# Refining a nanobody against a PTS EIIB domain

The target is a PTS EIIB type-1 domain-containing protein from Gammaproteobacteria: MINDKGNLQAKAQKILKALGGIENIVAGKIDNCATRLRIQVKDIEIVNEGLLRRQGALGFIHLQDNQIQVVFFDVHTLAEELRIQAAH

The starting binder is a nanobody (VHH), numbered sequentially along its chain: QVQLVESGGGLVRPGGSLRLSCAASGSTSSIVAMGWYRQAPGKQRELVARIGKRGTTIYADSVKGRFTISRDNAKNAVYLQMNSLKPEDTAVYYCNAYVNTGEAEDYWGQGTQVTVSS

Structure prediction before any mutation:
């Protein structure tokens, strides 16, 4: 039986892979508000939005300097887990 | 499926140079990035350099200024020019291809040994 923390950890791992892996994320540049993840990546062209949608992404906003914002339901705990995994 | 074949490893003295090559075959149109990772005995595999389809490069801090990655998209090949080699660069170097059609997947070559020693 998978617990809620295990599901969050697995979801975050899949999101990081869809973003091109940890090596594609600018260190310390995972931020969020109540409804969006805000992530600066090194190469936007390798981000897989289809896989992000499979993990619950509702929309995408592309900004300058390779920032992608990803709309999620219930972002706070997801963003914290992503920061933990991206930091090692 | 993607197959990767590396070449160019060897033994070199400190300060020397090597050029690694890797050619991809198979379902190569799905490759969105290629690169090189390395693994020394008893250590985890680490990124060395990666290059995307549009030429965006990522380097490990330990190799910046000494290593240069390049890509030939027509040949689906990637190259790593390694200059000013140090003993700490000793490792097995693995070619990698990142594919993102369907699930995001990494494909790996068999590895080529680079040894930097007096």
């Amino acid at each position: 039986m998978i617990n809620d923390k295990g599901n969050l950890q697995a979801k975050a791992q899949k999101i990081l892979k869809a973003l091109g892996g940890i090596e594609n994320i600018v260190a310390g540049k995972i931020d969020n508000c109540a409804t969006r993840l805000r992530i600066q990546v090194k190469d936007i062209e390798i981000v897989n939005e289809g896989l992000l949608r499979r993990q619950g992404a509702l929309g995408f906003i592309h900004l300058q300097d390779n920032q992608i914002q990803v709309v999620f339901f219930d972002v706070h705990t997801l963003a914290e887990e992503l920061r933990i995994q991206a930091a090692h | 499926q993607v197959q990767l074949v590396e070449s160019g490893g060897g033994l070199v003295r400190p300060g020397g140079s090597l050029r690694l090559s890797c050619a991809a075959s198979g379902s190569t149109s799905s490759i969105v990035a290629m690169g090189w990772y390395r693994q020394a005995p008893g250590k985890q595999r680490e990124l060395v350099a990666r290059i995307g389809k549009r030429g965006t490069t990522i380097y490990a801090d330990s190799v910046k200024g000494r290593f240069t990655i390049s890509r030939d998209n027509a040949k689906n090949a990637v190259y790593l020019q390694m200059n000013s080699l140090k003993p700490e660069d000793t490792a097995v170097y693995y070619c990698n291809a990142y594919v993102n059609t369907g699930e995001a997947e990494d494909y790996w070559g068999q590895g080529t040994q680079v040894t930097v020693s007096s």

The target site combines helical residues, including Lys17, Glu23, Glu45, Ile46 and Arg54, with loop residues Gly20, Lys42, Asp43 and Asn48. The binder meets it mainly through CDR2 and CDR3. Every structure and binding effect here is computed rather than measured.

Each round makes replacements in the incumbent, the best binder so far. Both chains have an Arg54, so watch whose is meant.

## Round 1: T56V, Y98L, E103D

In the binder's CDR2, Thr56 rests against target Asp43. In CDR3, Tyr98 hydrogen-bonds to the backbone of target Lys17 and touches Gly20, while Glu103 grazes target Leu51 and Arg54.

The predicted binding call for this trio is a gain, making it the incumbent. Val56 still meets Asp43, Leu98 settles against hydrophobic Ile46, and the shorter Asp103 forms a salt bridge with target Arg54. These new contacts may outweigh the hydrogen bonds lost, but no single replacement can take the credit.

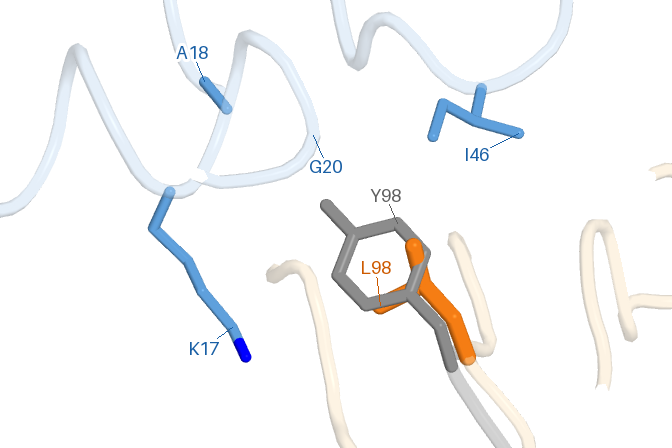
Y98L near target Lys17, Gly20 and Ile46, with the old side chain gray, the new one orange and target residues blue. Throughout, dashed lines are the polar contacts of just the one model drawn; the text follows the consensus of the predictions, so the two can differ.

## Round 2: I58T, T101G, A104V

The binder's Ile58, in CDR2, touches target Glu23, Asn24 and Lys42. In CDR3, Thr101 has no lasting contact and Ala104 leans on target Lys17.

Predicted binding holds steady, and the incumbent stays. Thr58 keeps only Glu23, and neither Gly101 nor Val104 engages the target. Binder Glu105 gains a salt bridge to Lys17, perhaps offsetting hydrogen bonds lost at binder Asn100 and Gly102.

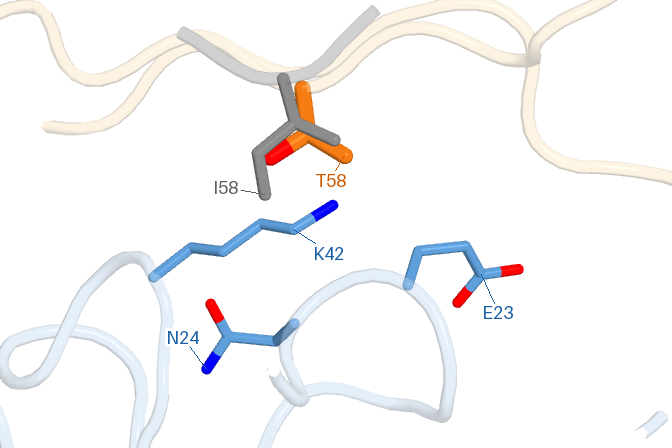
I58T beside target Glu23, Asn24 and Lys42.

## Round 3: R50I, N100R, G102L, D103N

Binder Arg50 (CDR2) and Asn100 (CDR3) hydrogen-bond to the target backbone at Gly20 and Ile46, respectively. Gly102 bonds through its own backbone to target Asn48 and Arg54, and Asp103 pairs with that arginine.

With these replacements, the binder is predicted to grip far worse, and they are dropped. No reliable bound arrangement emerges. Disturbing so many polar contacts at once is a plausible cause.

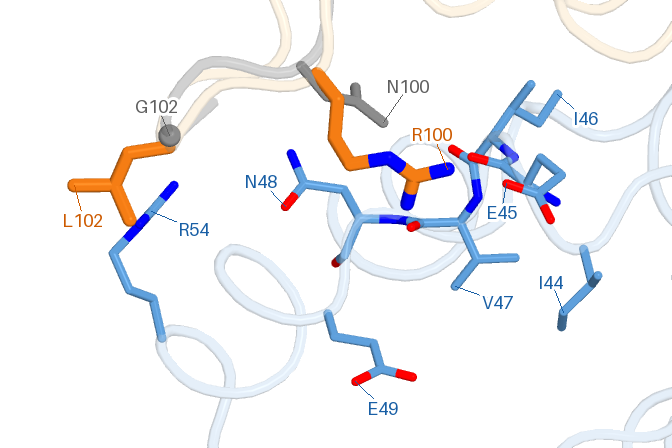
N100R and G102L laid onto the incumbent's pose, near target Ile46, Asn48 and Arg54.

## Round 4: R50S, V56H, D103Y, A104F

Binder Arg50 bonds to the backbone of target Gly20, Val56 touches Asp43, Asp103 pairs with target Arg54, and Ala104 meets Lys17.

The set likely makes a much looser binder in the model, with no dependable pose, and is discarded. It removes charged partners while adding bulky rings, and either could be responsible.

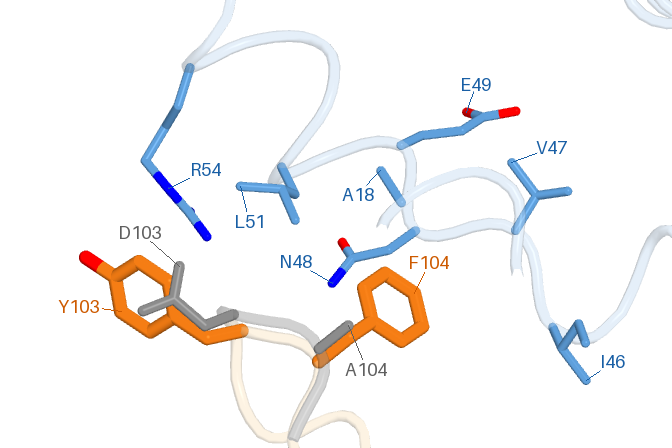
A104F and D103Y laid onto the incumbent's pose, near target Asn48, Leu51 and Arg54.

## Round 5: G52T

Gly52, in the binder's CDR2, has no side chain and only brushes target Asp43.

The computed call is no change, so the incumbent stands. Thr52 hydrogen-bonds to Asp43 and touches Ile46, and binder Arg54 gains a salt bridge to Asp43. Binder Leu98, however, trades Ile46 for Gly20. These contacts do not clearly explain the flat result.

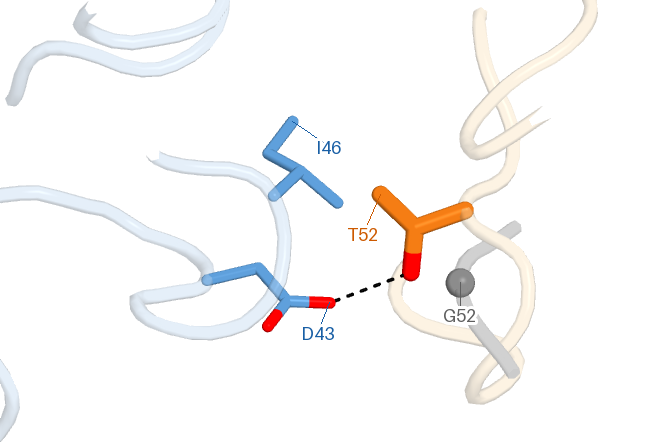
G52T beside target Asp43 and Ile46.

## Round 6: I58L

Binder Ile58 lies against target Glu23, Asn24 and Lys42.

Predicted binding deteriorates versus the incumbent, which is kept. The variant cannot be placed with confidence. Leucine matches isoleucine in size but branches farther from the backbone, so this position may prefer the β-branched shape that isoleucine and threonine share.

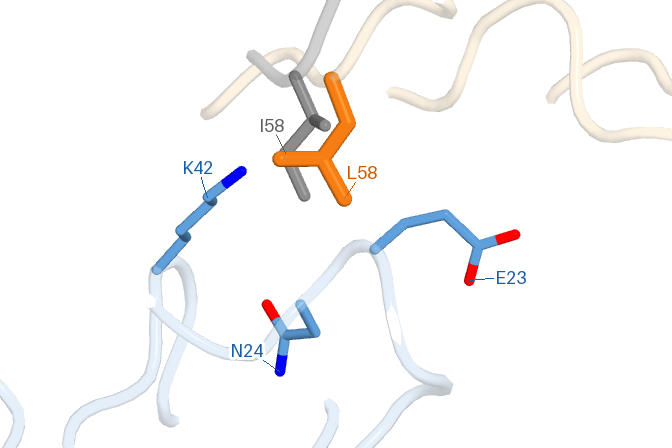
I58L beside target Glu23, Asn24 and Lys42.

## Round 7: G52T, T101G, A104V

Binder Gly52 skims target Asp43, Thr101 has no regular partner, and Ala104 touches target Lys17.

This binder is predicted to grip worse and is set aside. Thr52 again engages Asp43 and Ile46, but Gly101 scarcely reaches Asn48, Val104 leaves Lys17, and binder Asn100 loses its bond to the Ile46 backbone. Since G52T alone is neutral, the cost probably involves the CDR3 replacements in this setting.

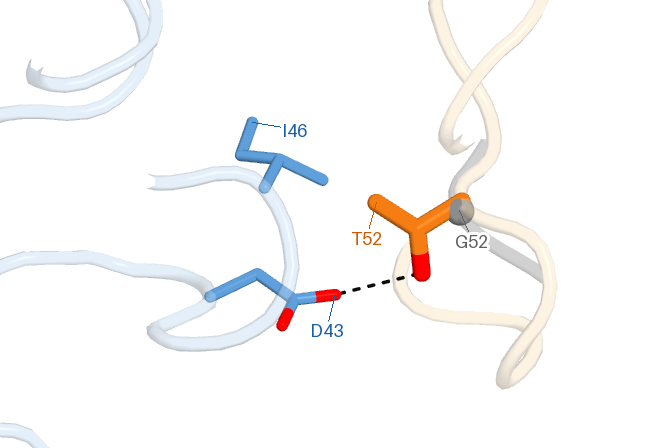
G52T with target Asp43 and Ile46.

## Round 8: L98W, N100V, D106Y

In the binder's CDR3, Leu98 touches target Ile46, Asn100 bonds to that residue's backbone and meets Asn48, and Asp106 forms a salt bridge with Lys17.

The predicted call is a large loss, and none is kept. The model finds no convincing complex. Tryptophan may crowd the interface, and valine's side chain cannot hydrogen-bond, but their effects are not separable here.

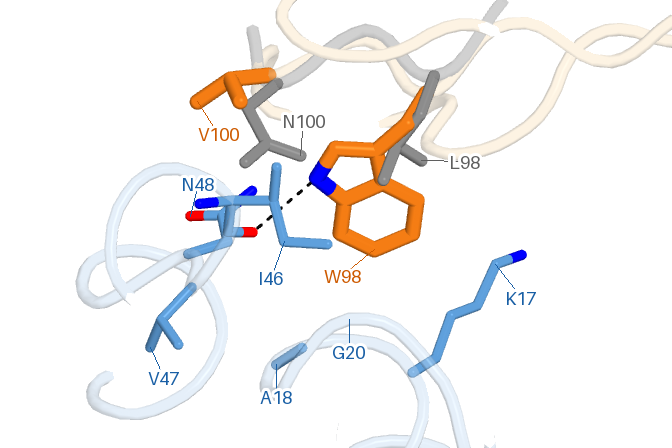
L98W and N100V near target Lys17, Gly20, Ile46 and Asn48.

## Round 9: R54K, N100T, D103H, D106Y

Binder Arg54 lies against target Glu45, and Asn100 engages Ile46 and Asn48. Asp103 and Asp106 pair with target Arg54 and Lys17, respectively.

Computed binding stays level with the incumbent, which remains. Lys54 keeps Glu45, Thr100 hydrogen-bonds to Asn48 and touches Leu51, and His103 only grazes Leu51. Tyr106 and binder Tyr37 hydrogen-bond to Glu23, while binder Arg50 gains a salt bridge there. These contacts may compensate for the lost aspartate pairings.

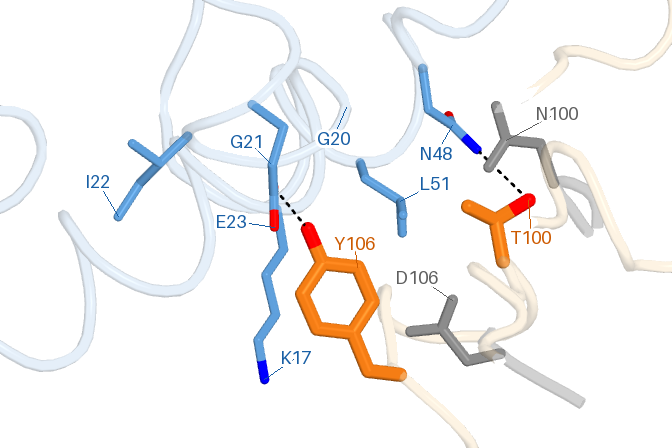
N100T and D106Y near target Lys17, Glu23, Asn48 and Leu51.

## Round 10: I58T, T101G, G102Y, A104V

Binder Ile58 touches target Glu23, Asn24 and Lys42, and Thr101 has no stable contact. Gly102's backbone bonds to target Asn48 and Arg54, and Ala104 meets Lys17.

With all four, the binder is predicted to grip better and becomes the incumbent. Tyr102 keeps the backbone bond to target Arg54 and also lies against it. Gly101 takes over the bond to Asn48, Val104 touches Lys17 and Asn48, and Thr58 makes only light contact.

Round 2 differs only in lacking G102Y, so tyrosine makes the difference in this combination. An aromatic ring suits arginine's flat, charged end and may help seat the loop.

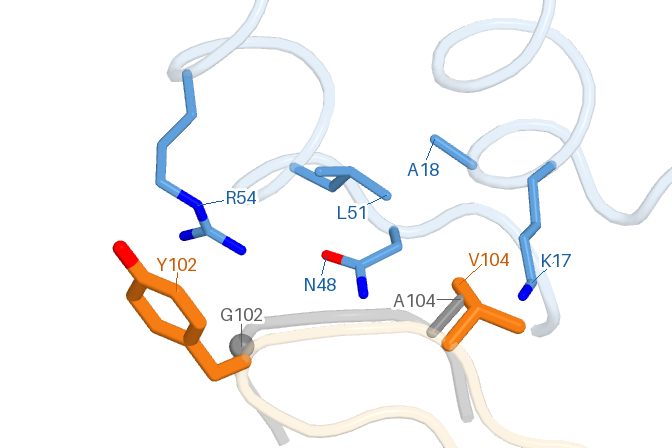
A104V and G102Y near target Lys17, Asn48, Leu51 and Arg54.

## Round 11: G52T

Binder Gly52 still makes only glancing contact with target Asp43.

The replacement is expected to make a much tighter binder, and it enters the incumbent. Thr52 hydrogen-bonds to Asp43 and nestles against Ile46, while binder Arg54 adds a salt bridge to Asp43. Threonine's hydroxyl and methyl suit this mixed acidic and hydrophobic spot.

Rounds 5 and 7 show the same local contacts without a benefit, so those alone cannot explain it. The gain apparently depends on the round 10 background.

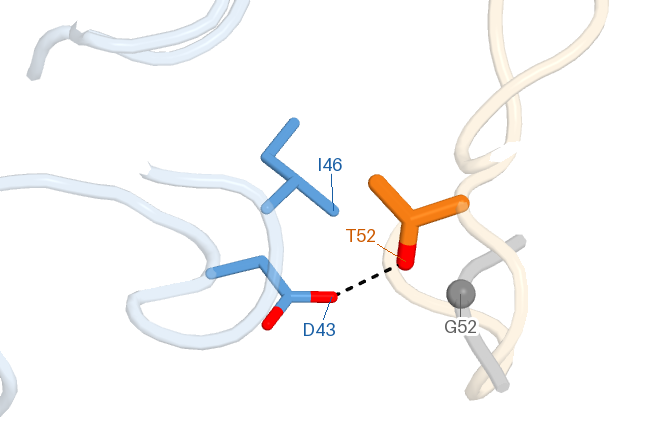
G52T next to target Asp43 and Ile46.

## Round 12: R50G

Binder Arg50 bonds to the backbone of target Gly20 and both touches and forms a salt bridge with Glu23.

The computed call is a large loss, with no trustworthy pose, so arginine stays. Its long, positive side chain probably anchors this patch, consistent with the losses in rounds 3 and 4, which also remove it.

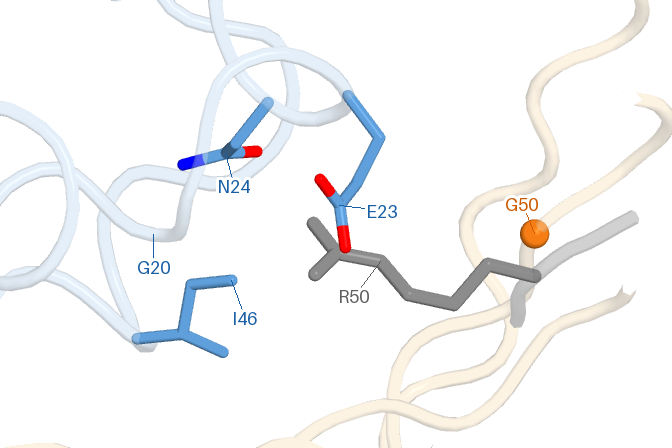
R50G near target Gly20, Glu23, Asn24 and Ile46.

## Round 13: L98T

Binder Leu98 now rests against target Gly20.

Predicted binding holds about even, and leucine is retained. Thr98 has no persistent contact, and binder Asp106 loses its salt bridge to Lys17. Neither interaction seems essential.

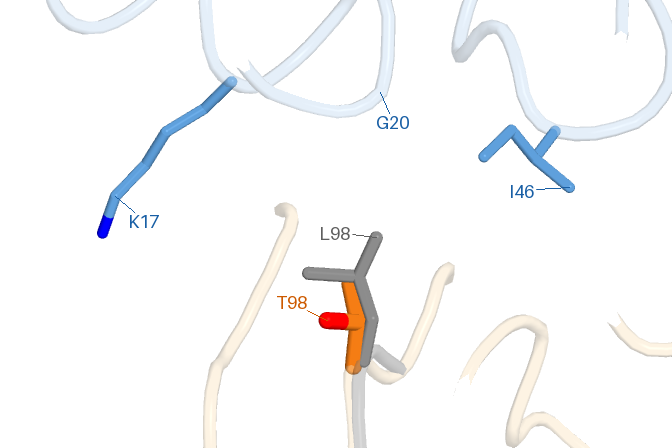
L98T near target Lys17, Gly20 and Ile46.

## Round 14: R54K, Y102G, D103T, V104I

Binder Arg54 forms salt bridges with target Asp43 and Glu45. Tyr102 and Asp103 hold the target's Arg54, and Val104 touches Lys17 and Asn48.

This binder is predicted to grip far worse and is dropped. Its placement is uncertain. Losing both the ring and the charge facing target Arg54 may be responsible, though the other replacements could contribute.

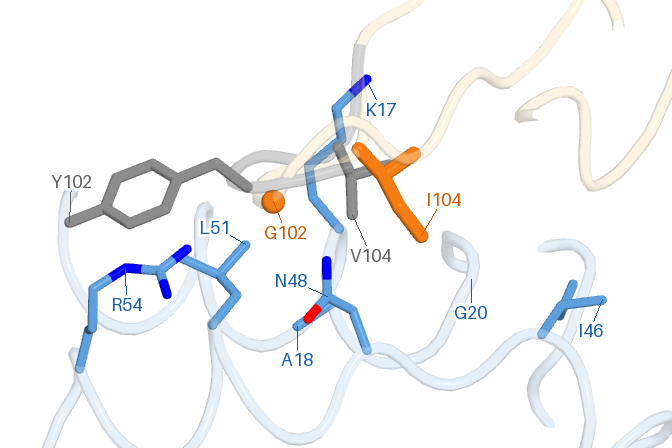
V104I and Y102G laid onto the incumbent's pose, near target Lys17, Asn48 and Arg54.

## Round 15: R54H, V56W, G101Y

Binder Arg54 pairs with target Asp43 and Glu45, Val56 touches Lys42 and Asp43, and Gly101's backbone bonds to Asn48.

The trio is expected to make a far looser binder, and the incumbent stays. No credible pose results. Mostly neutral histidine may serve the acidic patch poorly, and the large rings may not fit.

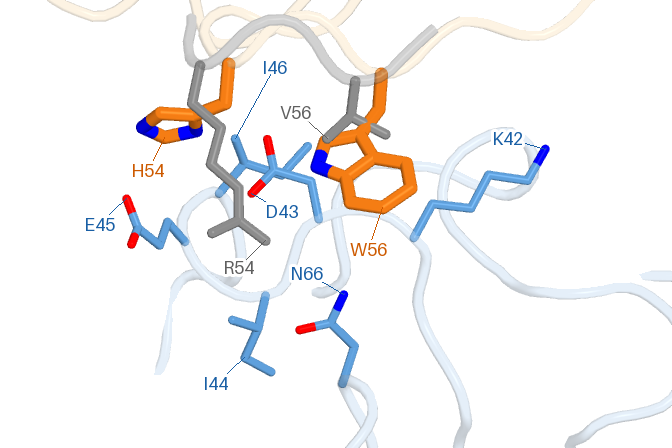
R54H and V56W near target Lys42, Asp43 and Glu45.

## Round 16: D106Y

Binder Asp106 forms a salt bridge with target Lys17.

The predicted call is no change, so aspartate remains. Tyr106 lies along Lys17 and hydrogen-bonds to Glu23, apparently an even trade. This suggests that round 8's loss involves its other replacements.

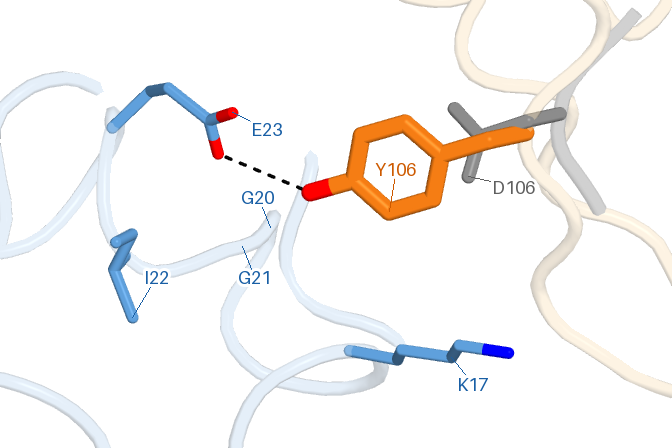
D106Y near target Lys17, Gly20 and Glu23.

## Round 17: L98F, N100H, Y102D

Binder Leu98 touches target Gly20, Asn100 hydrogen-bonds to Asn48 and the Ile46 backbone, and Tyr102 lies against target Arg54.

Modelled binding deteriorates, and the set is discarded. Phe98 adds contact with Lys17, but His100 keeps only the Ile46 hydrogen bond, and binder Gly101 also loses Asn48. Asp102 retains the backbone bond to target Arg54 without lying against it. Looser ties to Asn48 and the missing ring are both plausible causes.

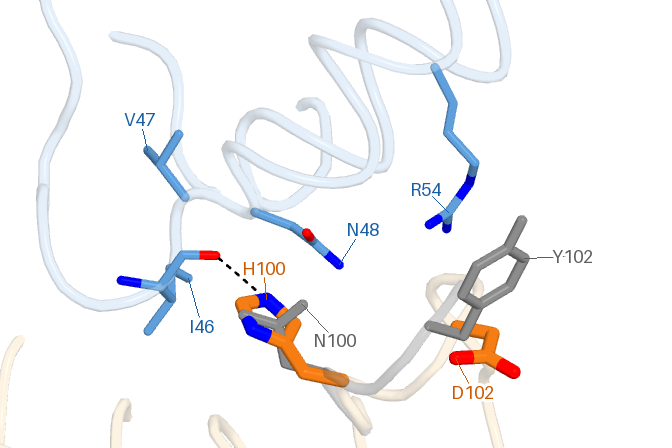
N100H and Y102D near target Ile46, Asn48 and Arg54.

## Round 18: N100D

Binder Asn100 hydrogen-bonds to target Asn48 and the backbone of Ile46.

With aspartate, the binder is predicted to grip worse, so asparagine stays. Asp100 keeps Asn48 but loses the Ile46 bond, probably because it lacks asparagine's hydrogen-donating amide. Binder Asp103 also loses its salt bridge to target Arg54.

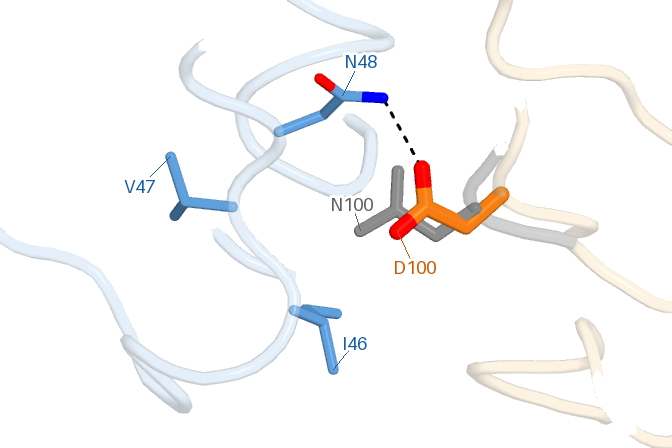
N100D near target Ile46, Val47 and Asn48.

## The resulting design

The best design is the round 11 binder: QVQLVESGGGLVRPGGSLRLSCAASGSTSSIVAMGWYRQAPGKQRELVARITKRGVTTYADSVKGRFTISRDNAKNAVYLQMNSLKPEDTAVYYCNALVNGYDVEDYWGQGTQVTVSS

It carries G52T, T56V, I58T, Y98L, T101G, G102Y, E103D and A104V. Its modelled interface is confident, and it is predicted to bind far better than the start.

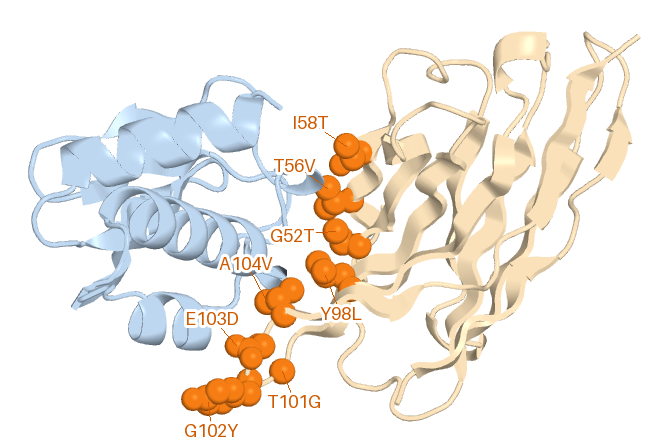
The whole final complex, with the target pale blue, the binder pale orange and side chains that differ from the start as orange spheres.

## What this target wants

In the binder's CDR2, the predictions favor Arg50 facing target Gly20 and Glu23, and a positive residue at 54 facing Asp43 and Glu45. They favor compact β-branched neighbors: Thr52 between Asp43 and Ile46, Val56 against Lys42 and Asp43, and Thr58, which ends up hydrogen-bonded to Lys42 and the Glu23 backbone.

In CDR3, they favor a small, neutral hydrogen-bonding residue at 100, with asparagine reaching both target Ile46 and Asn48. Tyr102 and Asp103 suit target Arg54, while Gly101 and Val104 meet Asn48, though support for Gly101, Asp103 and Val104 comes only from combinations. Position 98 tolerates leucine or threonine, and 106 aspartate or tyrosine.

The predictions argue against removing Arg50, or placing leucine at 58 or aspartate at 100. Large rings at 56, 98, 101 and 104 appear only in losing combinations, so they are suspect rather than individually ruled out. Finally, context matters: Thr52 helps only once the round 10 replacements are in place.